Researcher: The target is exo-alpha-sialidase from the spotted fever group: MLIFSKIGPYPRTWSGILSRSYDRGLTWQKPELLHGILGPARNKPLIYKNNILSPCSRESCIDDFSYIEYSSDLHTWNLSNPILPSNPKIFQKGYRGFIQPTLVSSNLPNKIIMLVRPRKTDALMSTYIHRSISINKGIYWSNLEPVNLLNPDSAIDAINLGDDTLLLAYNRVINHLKSRNILSLAISYDEGLNWYPIVIKNSTYPEGDIEYSNITSEEYSYPAIIIMSPDNNEIHVIYTFNRINLKHKVFQLLPK

The starting minibinder is: MEEFIKSLIESGEILSAVELESNENAKPIALIIRKGDEIYILFVLKYEEDGKTKYKTKLFKEKS

Computed backbone of the complex, before any changes:
């Protein structure tokens, strides 16, 4: 079992850190500092064939961008190209770039899909989640193109359900409201090109999994989504509630 | 399985129904359904391929 993360008090001091467990997380080896490696920005690394792919973001004084750190042996690491939007006008609208990538493998050979969320400075309007693909095992990535999901400058995470149907956890924006008061799932049947969301938590409804809340101050942030279980049919969603509590929802994918 | 989904829609309480923006060849529907003490999320994509109507479905059951 591996923990791969970053350590440091400031973004410019961050460095990758790796630790191993041989007893299923009961004890951990001394952490190893990975020189020249920034480590994952937020989302889980992807193990693809014999490589580990770490979704990274570089934050600077000028702009932010995403890239991949990858290794086959956990000792020698390489970087992908910087992953930049096709349309640079987004920078003129008060956005710094696109960060915190989430990676999903495709059943097509060597194909990997990336989704990134916008990072704003002072933009007044929400913008879209963006998509990139790699057709060479995550070594080179296409320019970012928007998908049909507005995002309130907040974290996202995605999985493949095992049949190239993708599932994303994110904060949905309705009527351009910039808030984390709506937690949604979204499904894609076409490798992340088109997405179909459903709200699972809304602060304008009472607390109860799917009912509307009448409290607009509730926040659902930092979603993480994984698929697990004996039959790989349990979907686990974890999120922060009101910056106080960690919430956990489980959905069972039923067979055809 | 189609029979279970049909039964779920006919006998369950629909808590949320969203017919999302469709394109020329696809019509997505998402439903949240309560049946007894159980909550389900149903995604349906109705689409046309080679002049034939086809469907993709994913059904999730909320645990606990």
């Amino acid at each position: 079992m591996l923990i791969f993360s970053k350590i440091g008090p400031y973004p410019r001091t961050w460095s990758g850190i790796l630790s191993r467990s041989y007893d299923r997380g009961l004890t951990w080896q001394k952490p190893e500092l990975l020189h020249g490696i920034l480590g994952p920005a937020r989302n889980k690394p992807l193990i693809y064939k014999n490589n580990i792919l770490s979704p990274c973001s570089r934050e600077s004084c000028i702009d932010d961008f995403s890239y991949i750190e990858y290794s086959s042996d956990l000792h020698t690491w390489n970087l992908s190209n910087p992953i930049l939007p096709s349309n640079p006008k987004i920078f003129q609208k008060g956005y710094r770039g696109f960060i915190q990538p989430t990676l999903v493998s495709s059943n097509l050979p060597n194909k990997i899909i990336m989704l990134v969320r916008p990072r704003k400075t002072d933009a007044l309007m929400s913008t879209y989640i963006h998509r990139s693909i790699s057709i060479n095992k995550g070594i080179y990535w296409s320019n970012l193109e928007p998908v049909n999901l507005l995002n309130p400058d907040s974290a996202i995470d995605a999985i493949n359900l095992g049949d190239d149907t993708l599932l994303l956890a994110y904060n949905r924006v309705i009527n351009h409201l910039k808030s984390r008061n709506i937690l949604s799932l979204a499904i894609s049947y076409d490798e992340g090109l088109n997405w179909y969301p459903i709200v699972i938590k809304n602060s304008t409804y009472p607390e109860g999994d799917i009912e509307y809340s009448n409290i607009t101050s509730e926040e659902y942030s930092y979603p993480a989504i994984i698929i697990m279980s004996p039959d790989n049919n349990e979907i686990h969603v974890i999120y922060t509630f009101n910056r106080i509590n960690l919430k956990h929802k489980v959905f069972q994918l039923l067979p055809k | 399985m189609e029979e279970f989904i049909k039964s779920l829609i006919e006998s369950g309480e629909i808590l949320s129904a969203v017919e999302l923006e469709s394109n020329e060849n696809a019509k997505p529907i998402a439903l949240i359904i309560r049946k007894g003490d159980e909550i389900y999320i149903l995604f349906v994509l109705k689409y046309e391929e080679d002049g034939k109507t086809k469907y993709k479905t994913k059904l999730f059951k909320e645990k606990s």

Modeller: All structures and outcomes here are computed predictions, not laboratory measurements.

Researcher: What comes of changing the binder's valine 44 to isoleucine in strand 3, with leucine 59 to valine and glutamate 62 to isoleucine in strand 4?

Modeller: That mutant scores far below the start. Isoleucine cannot keep Glu62's salt bridge to target Lys249, but no reliable complex is predicted, so the cause is uncertain.

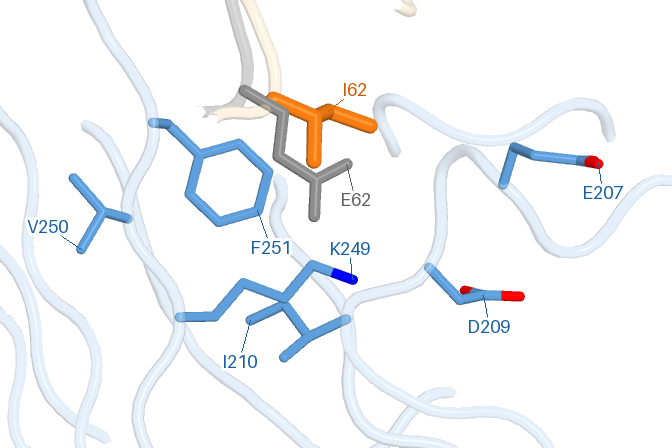
Glutamate 62 to isoleucine near target Lys249 and Phe251, with the old side chain gray, the new orange and target residues blue. In every panel, a dashed line is a polar contact in that particular model; the text follows the consensus of the predictions, so the two can differ.

Researcher: And leucine 15 to tyrosine and leucine 20 to lysine in strand 1, with arginine 34 to glycine in strand 2?

Modeller: The score is about level, so the start remains the running best. Of these, only Leu20 had steady contacts, with target Tyr196 and Pro197. Lysine largely gives them up, suggesting they are dispensable.

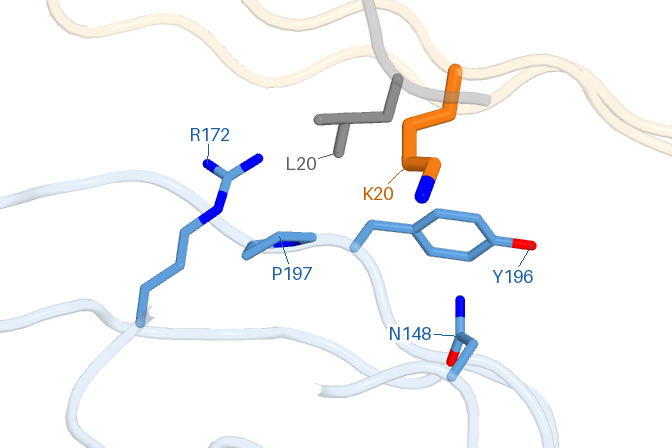
Leucine 20 to lysine near target Tyr196 and Pro197.

Researcher: What about isoleucine 32 to leucine in strand 2, with lysine 56 to phenylalanine, leucine 59 to tyrosine and lysine 61 to asparagine in strand 4?

Modeller: The predicted effect is strongly negative. The original residues touched target Ile198, Tyr189 and Leu254; the mutant cannot be placed confidently, leaving no single culprit.

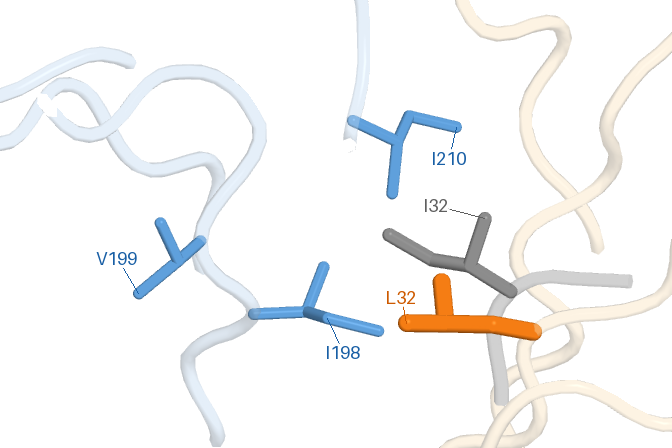
Isoleucine 32 to leucine, overlaid on the earlier pose, near target Ile198.

Researcher: Valine 18 to isoleucine, alanine 30 to serine, phenylalanine 60 to leucine and serine 64 to asparagine?

Modeller: This scores above the start and becomes the running best. In strand 1, the longer Ile18 reaches target Pro197 and Ile198, while Ser30 in strand 2 hydrogen-bonds to that proline's backbone. Leu60 in strand 4 keeps target Ile235, Phe251 and Leu253 but releases Leu161 and Leu167, the latter now meeting binder Phe43. The contributions cannot be separated.

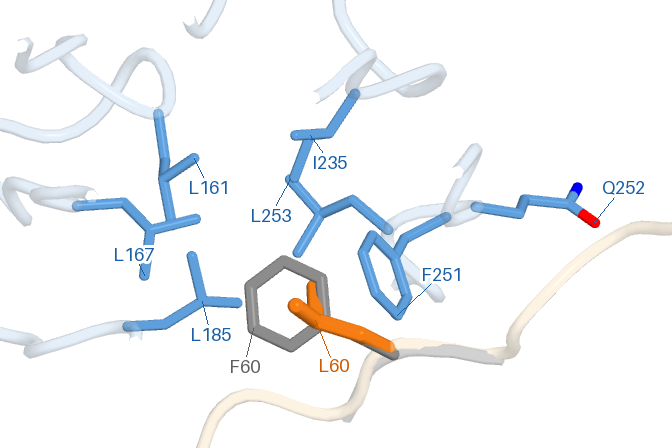
Phenylalanine 60 to leucine among target Leu167, Ile235, Phe251 and Leu253.

Researcher: How about leucine 15 to glutamate, isoleucine 41 to leucine and leucine 60 to serine?

Modeller: By the score, it is inferior to the running best. Leu41 in strand 3 adds contact with target Ile198, but small, polar Ser60 loses target Ile235 and probably underfills that hydrophobic patch.

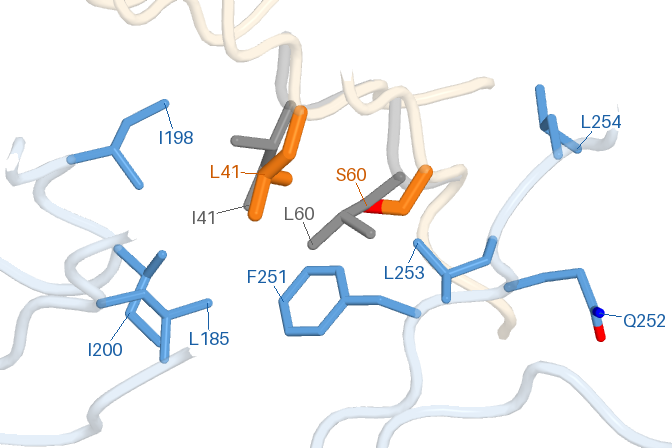
Leucine 60 to serine and isoleucine 41 to leucine near target Ile198, Phe251 and Leu253.

Researcher: Leucine 20 to glutamate, leucine 59 to valine and glutamate 62 to aspartate?

Modeller: The predicted effect is positive, and all three carry forward. Val59 retains the backbone hydrogen bond to target Leu254, Asp62 retains the salt bridge, and Glu20 only grazes the target. The gain may arise elsewhere: binder Phe4 now meets target Leu254, and binder Asn64 bonds to the backbone of target His248.

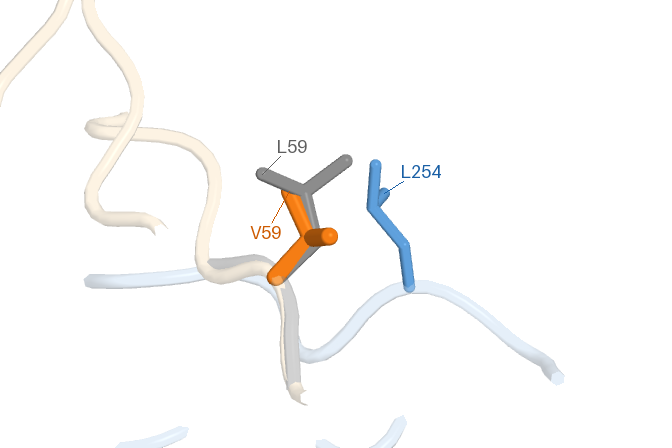
Leucine 59 to valine beside target Leu254.

Researcher: What about proline 28 to alanine and serine 30 to asparagine in strand 2, lysine 56 to aspartate, and lysine 63 to leucine in the tail?

Modeller: This mutant is superior by the score and becomes the running best. Asn30's amide bonds to the backbone of target Tyr196 as well as Pro197, a plausible reason. The other three substitutions keep their existing partners.

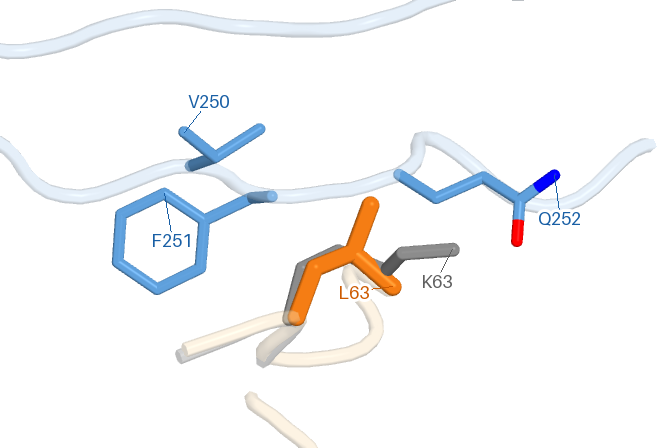
Lysine 63 to leucine against target Val250, Phe251 and Gln252.

Researcher: Isoleucine 18 to valine, valine 59 to alanine, aspartate 62 to glutamate and leucine 63 to lysine?

Modeller: It scores below the running best. Val18 loses nearly all contact with target Arg172, Pro197 and Ile198. Lys63 gains a salt bridge to target Glu234 but leaves Phe251, so lost packing may outweigh the new charge pair.

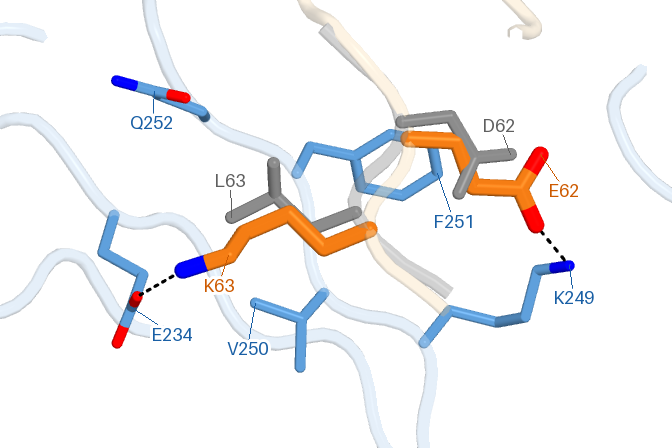
Leucine 63 to lysine and aspartate 62 to glutamate near target Glu234, Lys249 and Phe251.

Researcher: And serine 16 to glycine, alanine 26 to lysine and lysine 58 to valine, in strands 1, 2 and 4?

Modeller: Here the predicted effect is negative. Lys58 lay along target Leu161, Thr165 and Ile187 and paired with Asp163; valine reaches only Ile187. Binder Ile18 and Asn30 also lose contacts, so the cause may be shared.

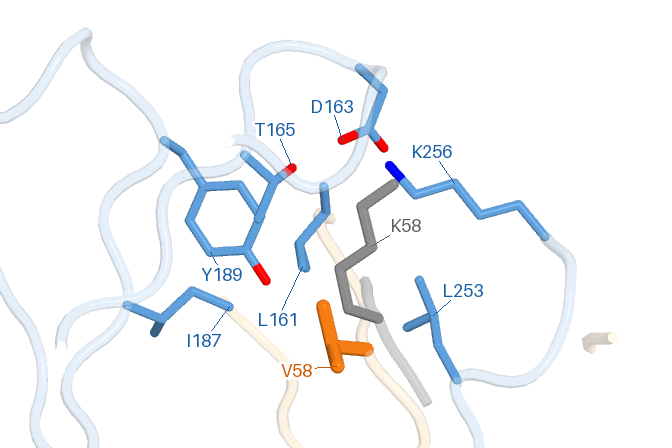
Lysine 58 to valine near target Asp163, Thr165 and Ile187.

Researcher: Phenylalanine 4 to valine in the helix, plus isoleucine 18 to threonine, leucine 60 to tyrosine and lysine 61 to threonine?

Modeller: That scores far below the running best, with no dependable placement on the target. Three hydrophobic contact residues become smaller or more polar at once, which may be too much.

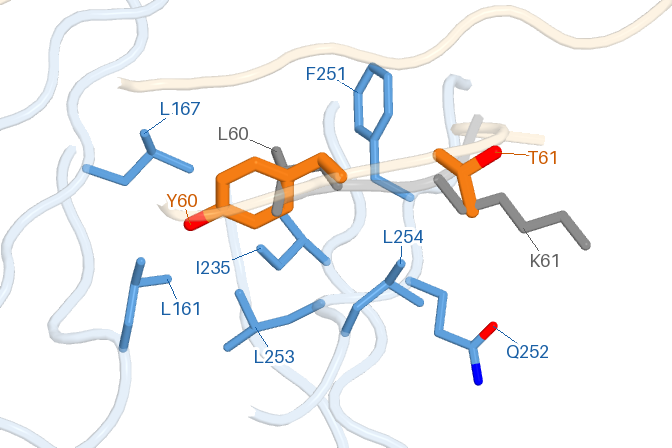
Leucine 60 to tyrosine and lysine 61 to threonine, overlaid on the earlier pose, near target Phe251 and Gln252.

Researcher: What of serine 16 to valine, alanine 28 to phenylalanine, asparagine 30 to lysine and lysine 61 to glutamine?

Modeller: It is far inferior by the score. Phe28 adds contact with target Tyr189, but Lys30 loses both hydrogen bonds to the target backbone, and binder Ile18 leaves target Pro197 and Ile198. Those losses probably dominate.

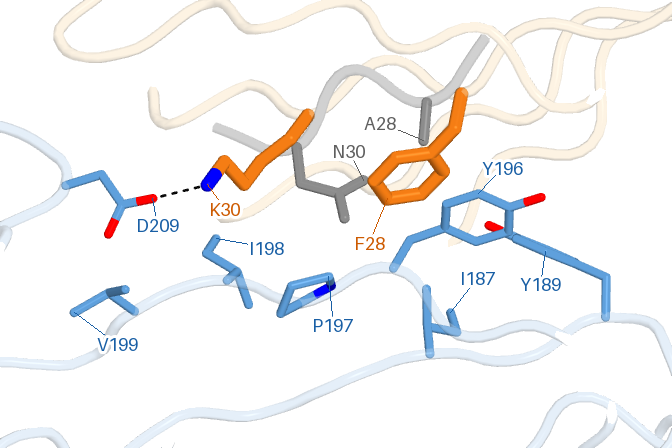
Asparagine 30 to lysine and alanine 28 to phenylalanine near target Tyr189, Tyr196 and Pro197.

Researcher: Serine 16 to threonine, phenylalanine 43 to valine in strand 3, and leucine 63 to proline?

Modeller: A large negative effect is predicted, and no trustworthy complex emerges. Valine is probably too short to replace Phe43 against target Leu167, Ile187 and Ile198. Proline, lacking a backbone NH, could also disrupt pairing with target Val250.

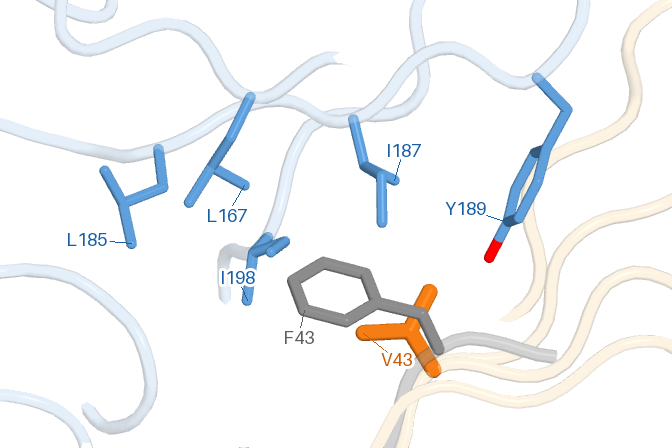
Phenylalanine 43 to valine near target Leu167, Ile187 and Ile198.

Researcher: Alanine 28 to isoleucine, isoleucine 41 to valine, phenylalanine 43 to valine and lysine 58 to tryptophan?

Modeller: This scores far below the running best. Val43 keeps only target Ile198, Val41 trades target Ile198 and Phe251 for Ile200, and Trp58 forfeits the salt bridge. A thinner hydrophobic centre is one likely explanation.

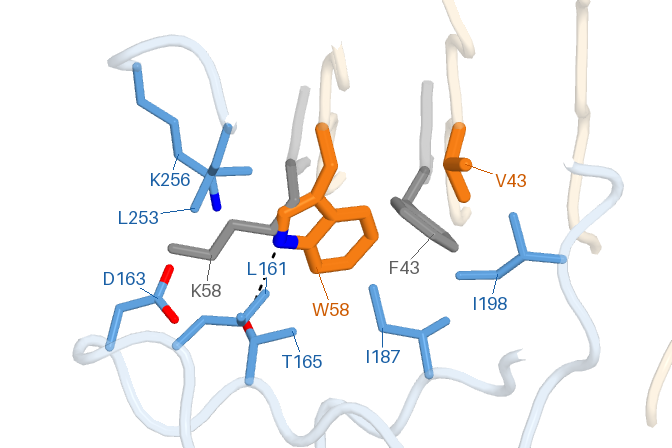
Lysine 58 to tryptophan and phenylalanine 43 to valine near target Asp163, Ile187 and Ile198.

Researcher: How do alanine 26 to tryptophan, aspartate 62 to lysine and leucine 63 to alanine fare?

Modeller: The predicted effect is strongly negative. Trp26 gains target Tyr189 and Tyr196, apparently too little compensation: the charge reversal removes the bridge to target Lys249, and Ala63 no longer reaches target Phe251 or Gln252.

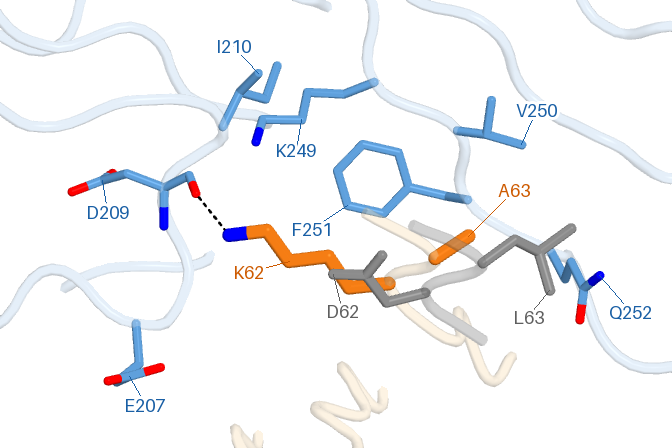
Aspartate 62 to lysine and leucine 63 to alanine near target Lys249, Phe251 and Gln252.

Researcher: Glutamate 20 to glycine, aspartate 56 to proline, leucine 60 to phenylalanine and asparagine 64 to threonine?

Modeller: By the score, that mutant is greatly inferior. The tail loses Asn64's hydrogen bonds to target His248, Lys249 and Val250, and Phe60 exchanges target Phe251 for Leu161. Glycine and proline may also destabilize their strands.

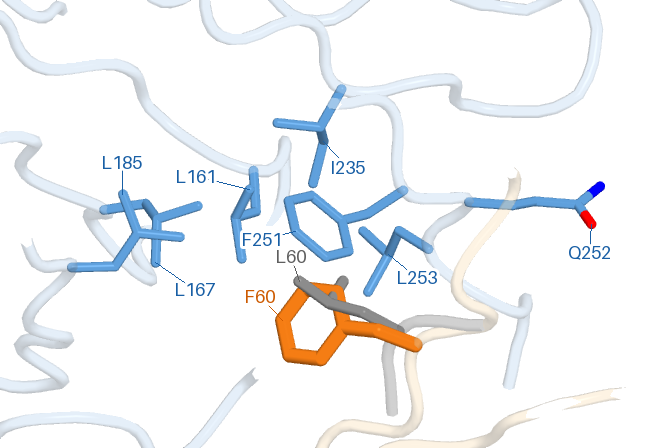
Leucine 60 to phenylalanine among target Leu161, Ile235, Phe251 and Leu253.

Researcher: And glutamate 2 to aspartate in the helix, with aspartate 56 to lysine and lysine 58 to glutamine?

Modeller: The predicted effect is roughly neutral, and the running best stays. Position 2 makes no steady contact, and either charge at 56 rests against target Tyr189. Gln58 keeps target Thr165 and Ile187 without the Asp163 salt bridge, suggesting that bridge is optional.

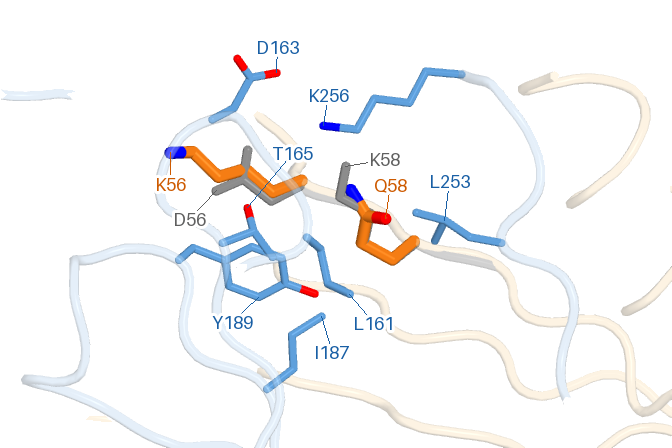
Lysine 58 to glutamine and aspartate 56 to lysine near target Asp163, Thr165 and Tyr189.

Researcher: Which design is best overall?

Modeller: The one carrying Ile18, Glu20, Ala28, Asn30, Asp56, Val59, Leu60, Asp62, Leu63 and Asn64. It scores far above the start, with a confidently predicted interface: MEEFIKSLIESGEILSAIEEESNENAKAINLIIRKGDEIYILFVLKYEEDGKTKYDTKVLKDLN

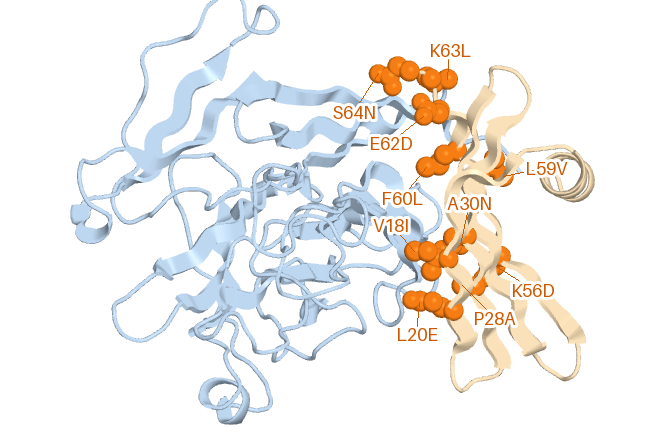
The final complex, target pale blue and binder pale orange, with side chains that differ from the start as orange spheres.

Researcher: What does this target want from a binder?

Modeller: The predictions favor backbone pairing from binder positions 59, 61 and 63 to target Leu254, Gln252 and Val250. Beside that sits a hydrophobic face, with isoleucine at 18 and 41, phenylalanine at 43 and leucine at 60 and 63, covering the region around target Ile198 and Phe251. At its edges they favor asparagines at 30 and 64 for hydrogen bonds to the target backbone, and an acidic residue at 62 facing target Lys249. Binder positions 20 and 56 seem tolerant of either charge, while 58 appears to need reach more than charge.

Since every mutant combines substitutions, these preferences are inferences. The predictions argue against shrinking the side chains at 18 or 43, polar residues at 60, lysine at 30 or 62, and proline in strand 4 or the tail.